# An antibody Fv on the strands and loops of an Nbr1 FW domain

The surface this antibody covers is part strand and part loop. It belongs to an Nbr1 FW domain-containing protein from Chloroflexota, and it mixes small, nonpolar and positively charged side chains. The structures here are modeled, so read every effect on binding as a prediction.

Target sequence: MRPWWWICLTCLLGAGLLAACAPSKSTSVVFVPPTAARSATEATPSASMPPPPRASATPQCTPQLRYLEDLSIPDGSIVQPGETLDKRWAVENAGNCNWDASYSLRLIAGPALGAPESMPLYPARAGTQAVIRILFTAPQANGIYRSAWQAFDPRGVPFGDPIFIEIQVGGP

Starting Fv: VH: EVQLVQSGGDLVQPGGSLRLSCAVSGFTFSKDDMTWVRQAPGRGLEWVSLIDTNGNTDYADSVKGRFTISRDNSKNTLYLQMNSLRVEDTAVYYCARIVQLAISTLVLDYWGQGTLVTVSS VL: DIQMTQSPSALSASVGDRVTITCQASQDIITSLNWYQQKPGKAPKLLIYDASKLYTGVPSRFSGGGSGTDFTFTISSLQPEDIATYYCHQAVDEPFTFGQGTKVELK

Folding the sequences together gives this model.
Amino acid sequence: MRPWWWICLTCLLGAGLLAACAPSKSTSVVFVPPTAARSATEATPSASMPPPPRASATPQCTPQLRYLEDLSIPDGSIVQPGETLDKRWAVENAGNCNWDASYSLRLIAGPALGAPESMPLYPARAGTQAVIRILFTAPQANGIYRSAWQAFDPRGVPFGDPIFIEIQVGGP
Amino acid sequence: EVQLVQSGGDLVQPGGSLRLSCAVSGFTFSKDDMTWVRQAPGRGLEWVSLIDTNGNTDYADSVKGRFTISRDNSKNTLYLQMNSLRVEDTAVYYCARIVQLAISTLVLDYWGQGTLVTVSS
Amino acid sequence: DIQMTQSPSALSASVGDRVTITCQASQDIITSLNWYQQKPGKAPKLLIYDASKLYTGVPSRFSGGGSGTDFTFTISSLQPEDIATYYCHQAVDEPFTFGQGTKVELK
């Protein structure tokens, strides 16, 4: 079966605007978060602008995740419709950031297979190894499915190696 | 032989300060993360602080802002500076080494003998 | 924070009895759970790591099991030298936390 990146390319070709997808040269516009503007005094015709959002702290560290191995459910495993799948990966926190609850693991390609599309990243101190675990539910329809995931830092920037599950629902 | 030899325990008044030391031998101190764990009399174990090999530090909320963990790799010595001491800081303080023995599993494999800190008027 | 809850807080058993202690984590920690033994006046001593792996030099009568949030520690045949307080422990996420301890005494 073809990887899901092929499916994404097909969708883009259907839209007919291939060049618009790749390089983006955004003119910087200062974004002011609406939370500061939600005070009850917002109805006051203020002569002062709300303060610009503090620049989110530049990361004091560089996050990195290195894939090591699958610990369960080898690629191409044959599973039954509706089966619960306990997928585990061994990874390394190869950067110098400690992973905490502000980090996330997010779906980047393919179906979610019954999992939340975003979840907290498993905590790990820089330089240590960790197990990432997602409980999936196999779809009811027979076929080959691949679900790909990546870590995101507190600013929503992806980092590290992608990880994935690949299954075949139903017998050959 | 691995040894973690602790010193610096004392009786101090509330608001006082004390520095604990943990002198290490028998392993390469500069390559291992270190931690402090305390145990109030008749109570369980409580993690206090850690310091990694890069000098990054973390603290339990109960001591944050009052305690400072540090290391001197040239002296193979771990320190805990305790300021603004409170009666509830009374405990035996242990230093320990942190190592990873399995994927996702950090352990405290070597411990010091413990030193008593008593905070009392 | 990950809270660790041990049960029971204390128990009495005879030499040769099977002793079981449970530990529950407030979050899924997979198998990243350790067990320590502490005798009065001594530092804790690592017995079991990664839920079920015996640390070097630890007698085989000690064992551990479980995963996720529910863990067990077992002494298959209690010996007089096993009288101690036992602690479960996680170092997955800070603050690293211990269970409240289980004191094991002879009847």

Binder residues carry H: for the heavy chain or L: for the light, and target residues have no prefix. Numbering runs sequentially along each chain and follows no antibody scheme.

At the start, CDR-H3 lies against the target strand from Thr128 to Val131. The light chain meets Tyr122, Pro123, Val131 and Arg133, while CDR-H2 reaches the loop residue Arg125. Each variant is built on, and compared with, the best design so far, called the working design.

## CDR-L1, CDR-H3 and the Val131 strand

L:I30N changes an isoleucine that rests against Tyr122, Val131 and Arg133. All told, the variant is predicted to bind the target far more weakly. The model cannot place it reliably, so its contacts are unknown. A polar amide is probably a poor partner for a patch formed by an aromatic ring, a valine and the stem of an arginine.

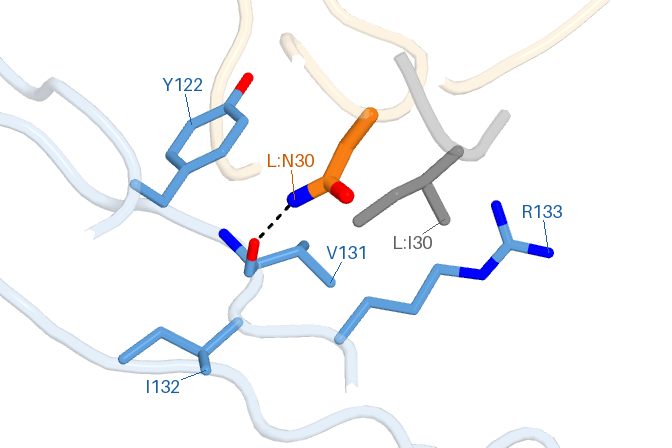
L:I30N beside Tyr122, Val131 and Arg133, with the old side chain gray, the new one orange and target residues blue. Here and below, any dashes link polar atoms that lie close in one sampled model; the text follows the consensus of the predictions, so the two can differ.

H:S104F replaces a serine that touches Ala130 and makes a backbone-to-backbone hydrogen bond with Gln129. This binder should hold the target much less avidly than the working design. No dependable complex emerges. Backbones must come close to pair, and a phenyl ring likely needs more room than that allows.

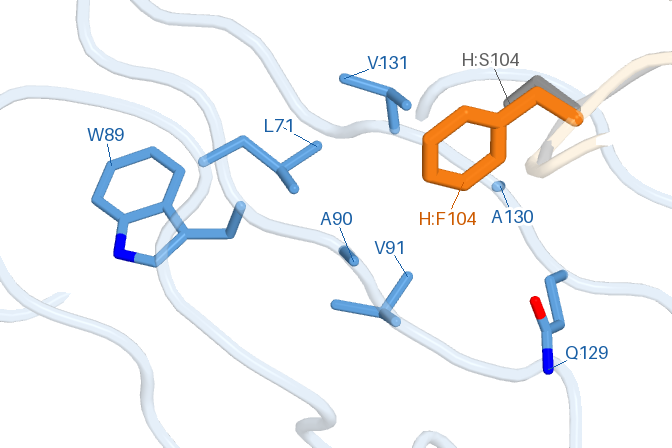
H:S104F overlaid on the earlier pose, near Gln129, Ala130 and Val131.

H:I103L and H:S104K change that serine together with its neighbor, an isoleucine nestled among Ala90, Gln129, Ala130 and Val131. Modeling suggests that the pair greatly loosens binding, and the pose is uncertain. Lysine may crowd the strand, or leucine's different branching may spoil the fit. This variant cannot separate the two.

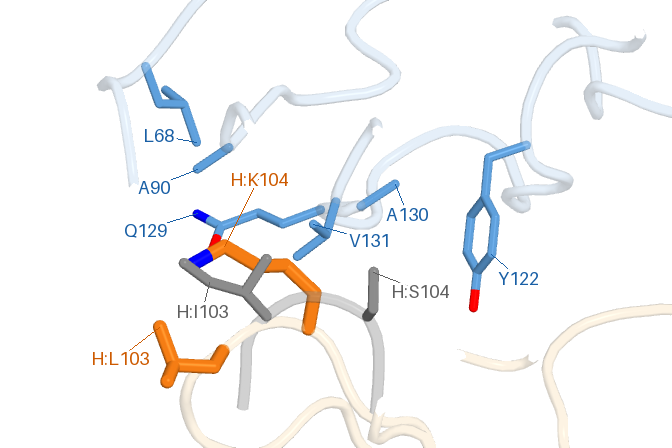
H:I103L and H:S104K laid onto the earlier pose, with Ala90, Gln129, Ala130 and Val131.

H:I98L and L:I30L each turn isoleucine into leucine. H:Ile98 has no lasting contact with the target, whereas L:Ile30 covers Tyr122, Val131 and Arg133. The variant behaves as an improved binder in the prediction and becomes the working design.

The Fv takes a different pose, yet L:Leu30 meets the same residues and H:Leu98 still has no steady partner. Leucine preserves the nonpolar character that asparagine removed from the light chain. The contacts do not explain the gain, though, and either change could be responsible.

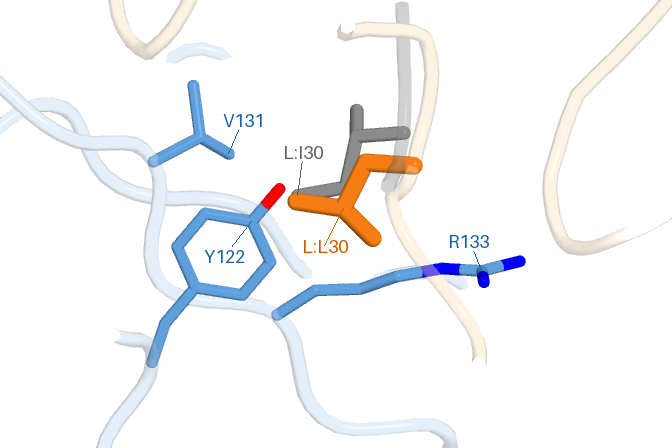
L:I30L against Tyr122, Val131 and Arg133.

## Gln129 and the flanking residues

H:D58W and H:Q100G act at separate sites. In the working design, H:Asp58 forms a salt bridge with Arg125, while H:Gln100 lies against Thr128 and Gln129 and hydrogen-bonds to the latter's backbone. Together the changes leave a much weaker predicted binder, with no settled position on the target. Tryptophan trades a charge for bulk and glycine removes a whole side chain, so either could do harm.

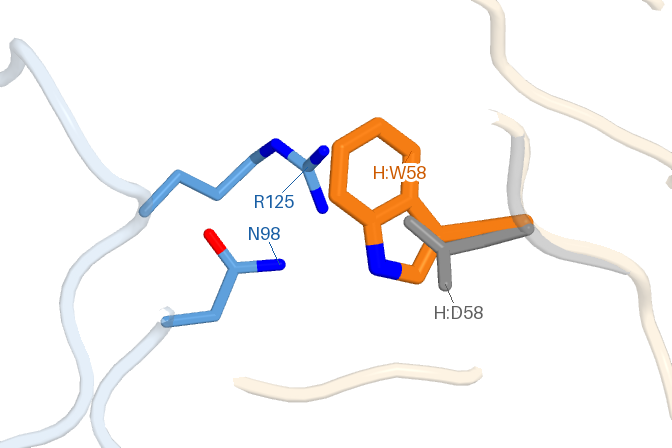
H:D58W superimposed on the earlier pose, beside Asn98 and Arg125.

H:S104G and L:D28E shorten one residue and lengthen another. H:Ser104 now hydrogen-bonds to the backbones of Gln129 and Val131, and L:Asp28 forms a salt bridge with Arg133. On balance, the variant is expected to bind more strongly, and both changes are carried forward.

H:Gly104 keeps the backbone pairing with Gln129 but gives up the bond to Val131, and L:Glu28 keeps the salt bridge. The pose shifts, and H:Ile103 regains the contact with Ala90 that it had at the start. Glycine may let the loop settle closer to the strand, although glutamate's longer reach could also contribute.

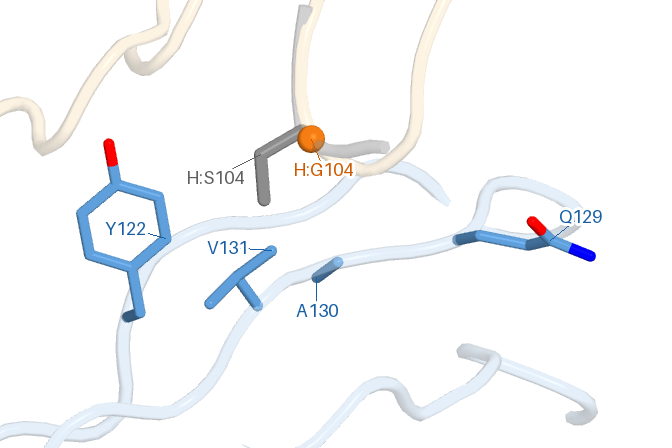
H:S104G alongside Gln129, Ala130 and Val131.

H:I103Q and L:I29M replace the isoleucine that covers Ala90 and Gln129 through Val131, and another whose backbone hydrogen-bonds to Tyr122. The resulting binder should grip far less avidly than the working design. Its placement is unresolved. A polar glutamine on a largely nonpolar surface is a plausible cause, but this variant alone cannot clear the methionine.

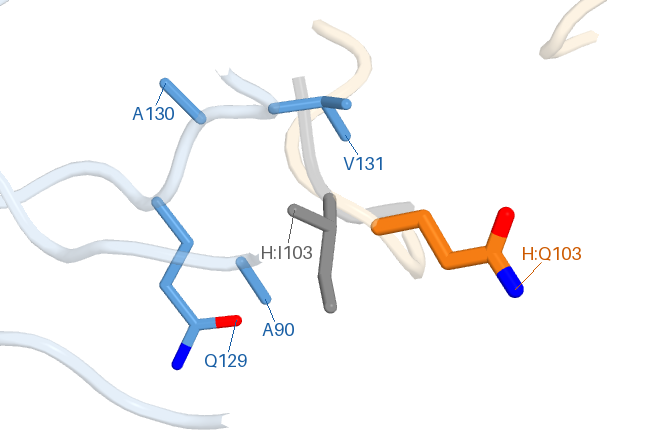
H:I103Q overlaid on the earlier pose, facing Ala90, Gln129, Ala130 and Val131.

H:G104F and L:D93E alter the glycine paired with Gln129 and an aspartate that leans on Pro123. The calculation suggests that they sharply loosen binding, and it yields no trustworthy pose. Phenylalanine at H:104 already fared badly alone, so crowding at the strand is the likelier explanation. The effect of the glutamate stays unknown.

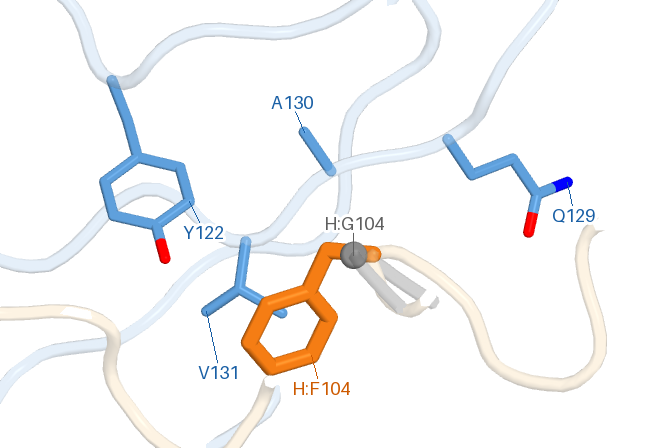
H:G104F placed on the earlier pose, near Tyr122, Gln129, Ala130 and Val131.

H:Q100L and H:I103V both fall along the strand, where H:Gln100 meets Thr128 and Gln129 and H:Ile103 spans Ala90 and Gln129 through Val131. In the model, this variant behaves as a severely compromised binder that cannot be placed with confidence. Leucine has no side-chain group to hydrogen-bond with, and valine is a carbon shorter than isoleucine. Either loss might loosen the loop's hold.

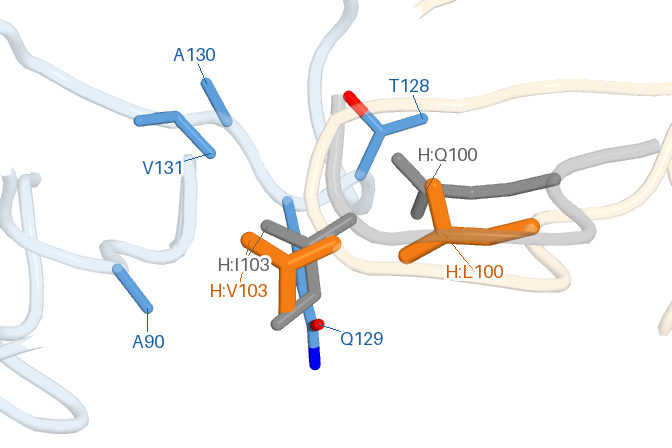
H:Q100L and H:I103V with Ala90 and the strand from Thr128 to Val131.

## Tyr122, CDR-H2 and the strand edge

H:D58T and L:I29M change the aspartate bridging to Arg125 and the isoleucine whose backbone bonds to Tyr122. The pair leaves a predicted binder about as good as before, and the working design stays as it is.

The pose shifts and H:Thr58 makes no consistent contact, while L:Met29 retains the backbone bond. Unless the changes offset each other, this salt bridge is dispensable and methionine is tolerated. That points to glutamine as the trouble in the earlier pairing of H:I103Q with L:I29M.

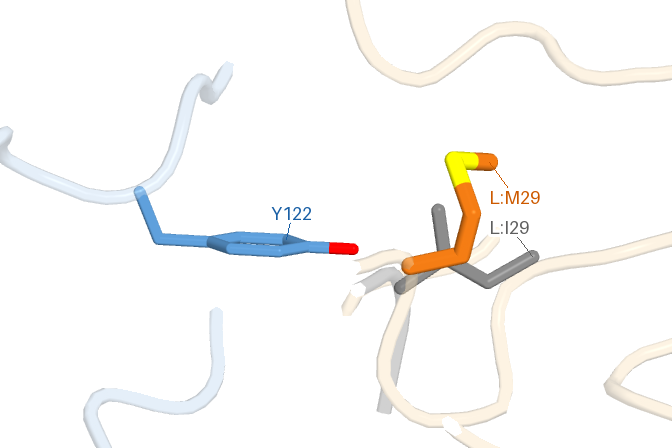
L:I29M next to Tyr122.

H:I103Q returns, this time with L:L30A. H:Ile103 sits on Ala90 and Gln129 through Val131, and L:Leu30 touches Tyr122 and Val131. Overall, the variant is computed to bind far more weakly, and no clear pose is found. Both changes take away nonpolar bulk around Val131, which may leave it poorly covered, though their shares of the loss are unknown.

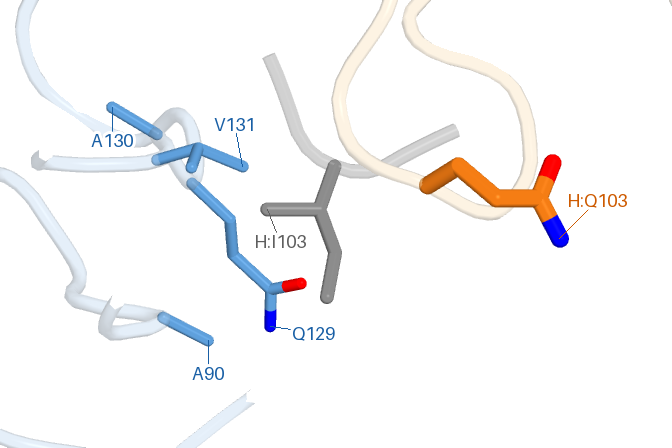
H:I103Q mapped onto the earlier pose, beside Ala90, Gln129, Ala130 and Val131.

H:L50W replaces a CDR-H2 leucine that lies against Arg125. With tryptophan there, the binder should attach much less avidly than the working design. The model offers no reliable arrangement. Aromatic rings can stack well on arginine, but this site may lack the space for an indole.

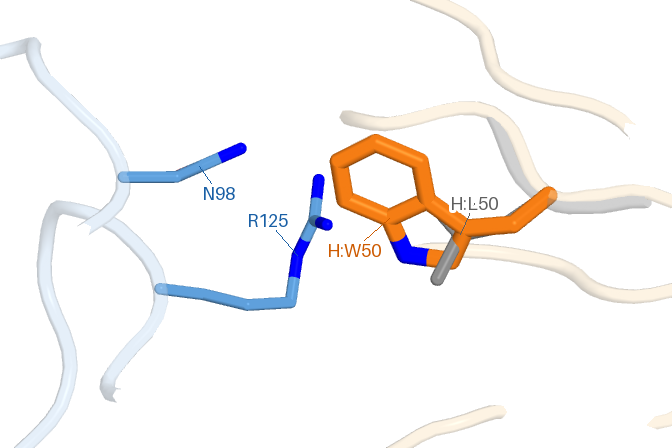
H:L50W laid over the earlier pose, near Asn98 and Arg125.

L:I29V trims the isoleucine whose backbone hydrogen-bonds to Tyr122. The modeled complex suggests that this loosens binding. The pose shifts, the bond disappears, and L:Val29 only grazes the tyrosine. Since isoleucine and methionine both support the bond, a longer side chain may help hold CDR-L1 in position. Even a backbone contact can depend on the side chain behind it.

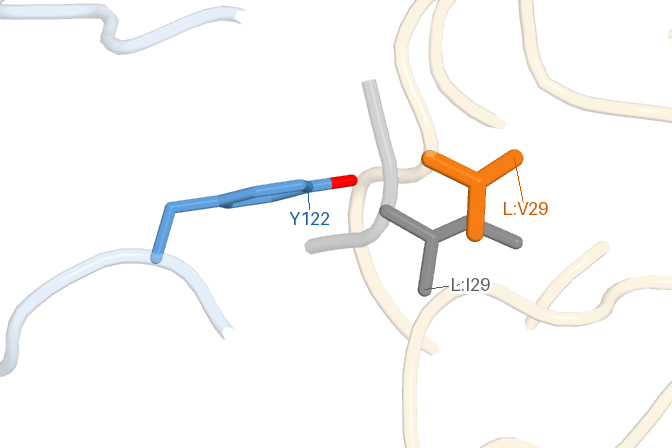
L:I29V beside Tyr122.

H:G104A adds a methyl group to the glycine paired with the backbone of Gln129. The variant behaves as a poorer binder in the prediction. H:Ala104 keeps the hydrogen bond and also touches Ala130 and Val131, but the pose shifts. The methyl probably nudges the loop from its preferred seat, in keeping with the larger losses in variants carrying phenylalanine or lysine here. Extra contact need not mean a better fit.

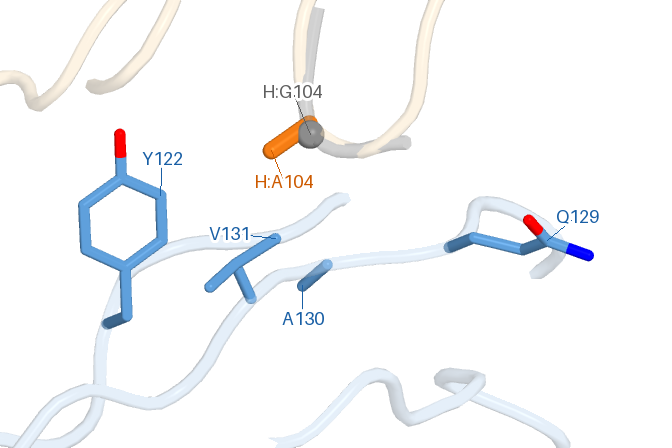
H:G104A against Gln129, Ala130 and Val131.

## The loop at Arg125

H:L50Y and L:E94R both involve Arg125, which rests on H:Leu50 and forms a salt bridge with L:Glu94. They leave the Fv a far weaker binder by prediction, with its pose in doubt. Tyrosine may crowd the site, as tryptophan seemed to, and the new arginine puts a positive charge where Arg125 had a negative partner. Either could account for the loss.

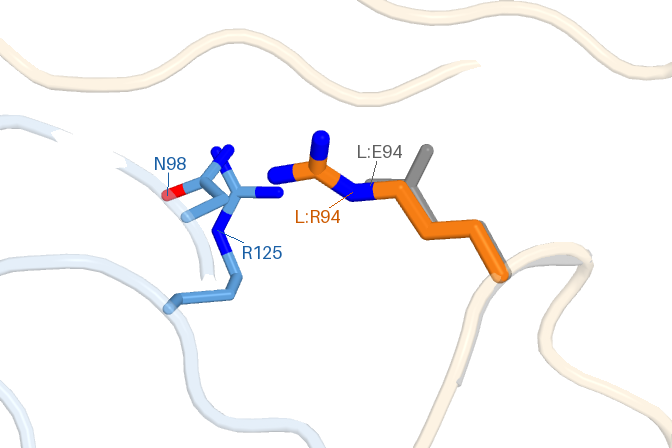
L:E94R overlaid on the earlier pose, with Asn98 and Arg125.

H:L106E puts an acid in place of a CDR-H3 leucine that also touches Arg125. All told, this variant is predicted to bind much more strongly, and it becomes the working design.

H:Glu106 forms a salt bridge with Arg125, and H:Asp33 now does too, while the bridges from H:Asp58 and L:Glu94 are lost. The arginine has changed partners. Leucine could offer its charged tip only a nonpolar surface, whereas glutamate supplies an opposite charge and hydrogen-bond acceptors. The size of the gain from this one change suggests that where the acids sit matters a great deal.

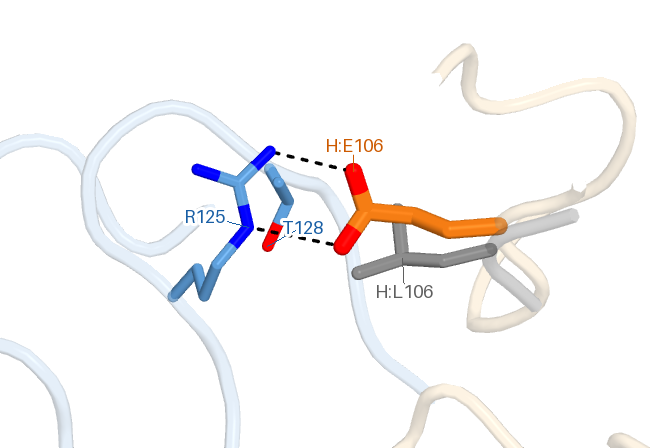
H:L106E near Arg125 and Thr128.

H:D33E lengthens the CDR-H1 aspartate that now bridges to Arg125. This binder should hold on less avidly than the working design, so the change is dropped. H:Glu33 keeps the salt bridge, but the pose shifts and L:Phe96 comes against the arginine. With the charge unchanged, the extra methylene likely disturbs an arrangement that suits the shorter acid.

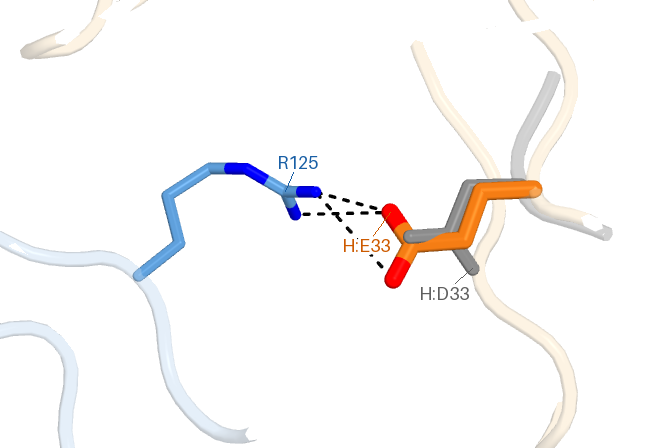
H:D33E beside Arg125.

## The interface as a whole

The best design overall is the H:L106E variant, which also carries H:I98L, H:S104G, L:D28E and L:I30L. It is predicted to bind far better than the starting Fv, and its interface is modeled with confidence.

Final Fv: VH: EVQLVQSGGDLVQPGGSLRLSCAVSGFTFSKDDMTWVRQAPGRGLEWVSLIDTNGNTDYADSVKGRFTISRDNSKNTLYLQMNSLRVEDTAVYYCARLVQLAIGTEVLDYWGQGTLVTVSS VL: DIQMTQSPSALSASVGDRVTITCQASQEILTSLNWYQQKPGKAPKLLIYDASKLYTGVPSRFSGGGSGTDFTFTISSLQPEDIATYYCHQAVDEPFTFGQGTKVELK

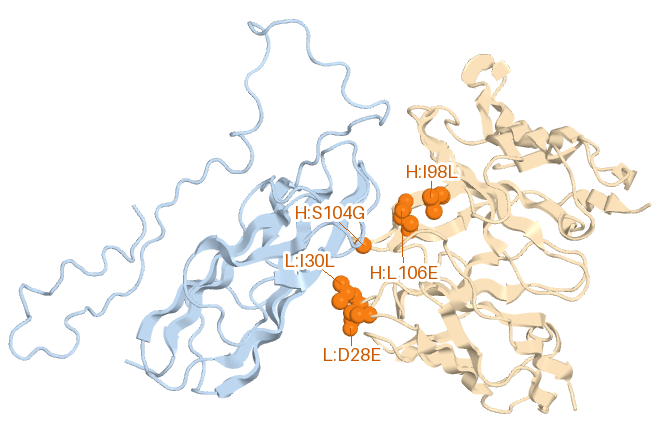
The final complex, with the target pale blue, the binder pale orange and side chains that differ from the start as orange spheres.

At Arg125, the predictions favor well-placed acids: glutamate at H:106 and the shorter aspartate at H:33. The earlier bridge from H:Asp58 appears expendable. Large aromatics at H:50 are best avoided, and so, more tentatively, is a positive charge at L:94.

Along the strand from Thr128 to Val131, they favor a close fit, with glycine at H:104 pairing with the backbone of Gln129. Even alanine there carries a predicted cost. H:Gln100 supplies a hydrogen bond and H:Ile103 a nonpolar contact reaching Ala90. Every variant that replaced either fared badly, although always alongside another change.

Around Tyr122, they favor a sizable aliphatic residue such as leucine at L:30, covering Val131 and Arg133 too, and disfavor asparagine. L:29 seems to need isoleucine or methionine rather than valine to keep its backbone bond, while L:Val92 and L:Asp93 complete the contact at Pro123. Across this surface, the modeled preference is for acids at Arg125, nonpolar side chains around Val131, and no added bulk where the backbones meet.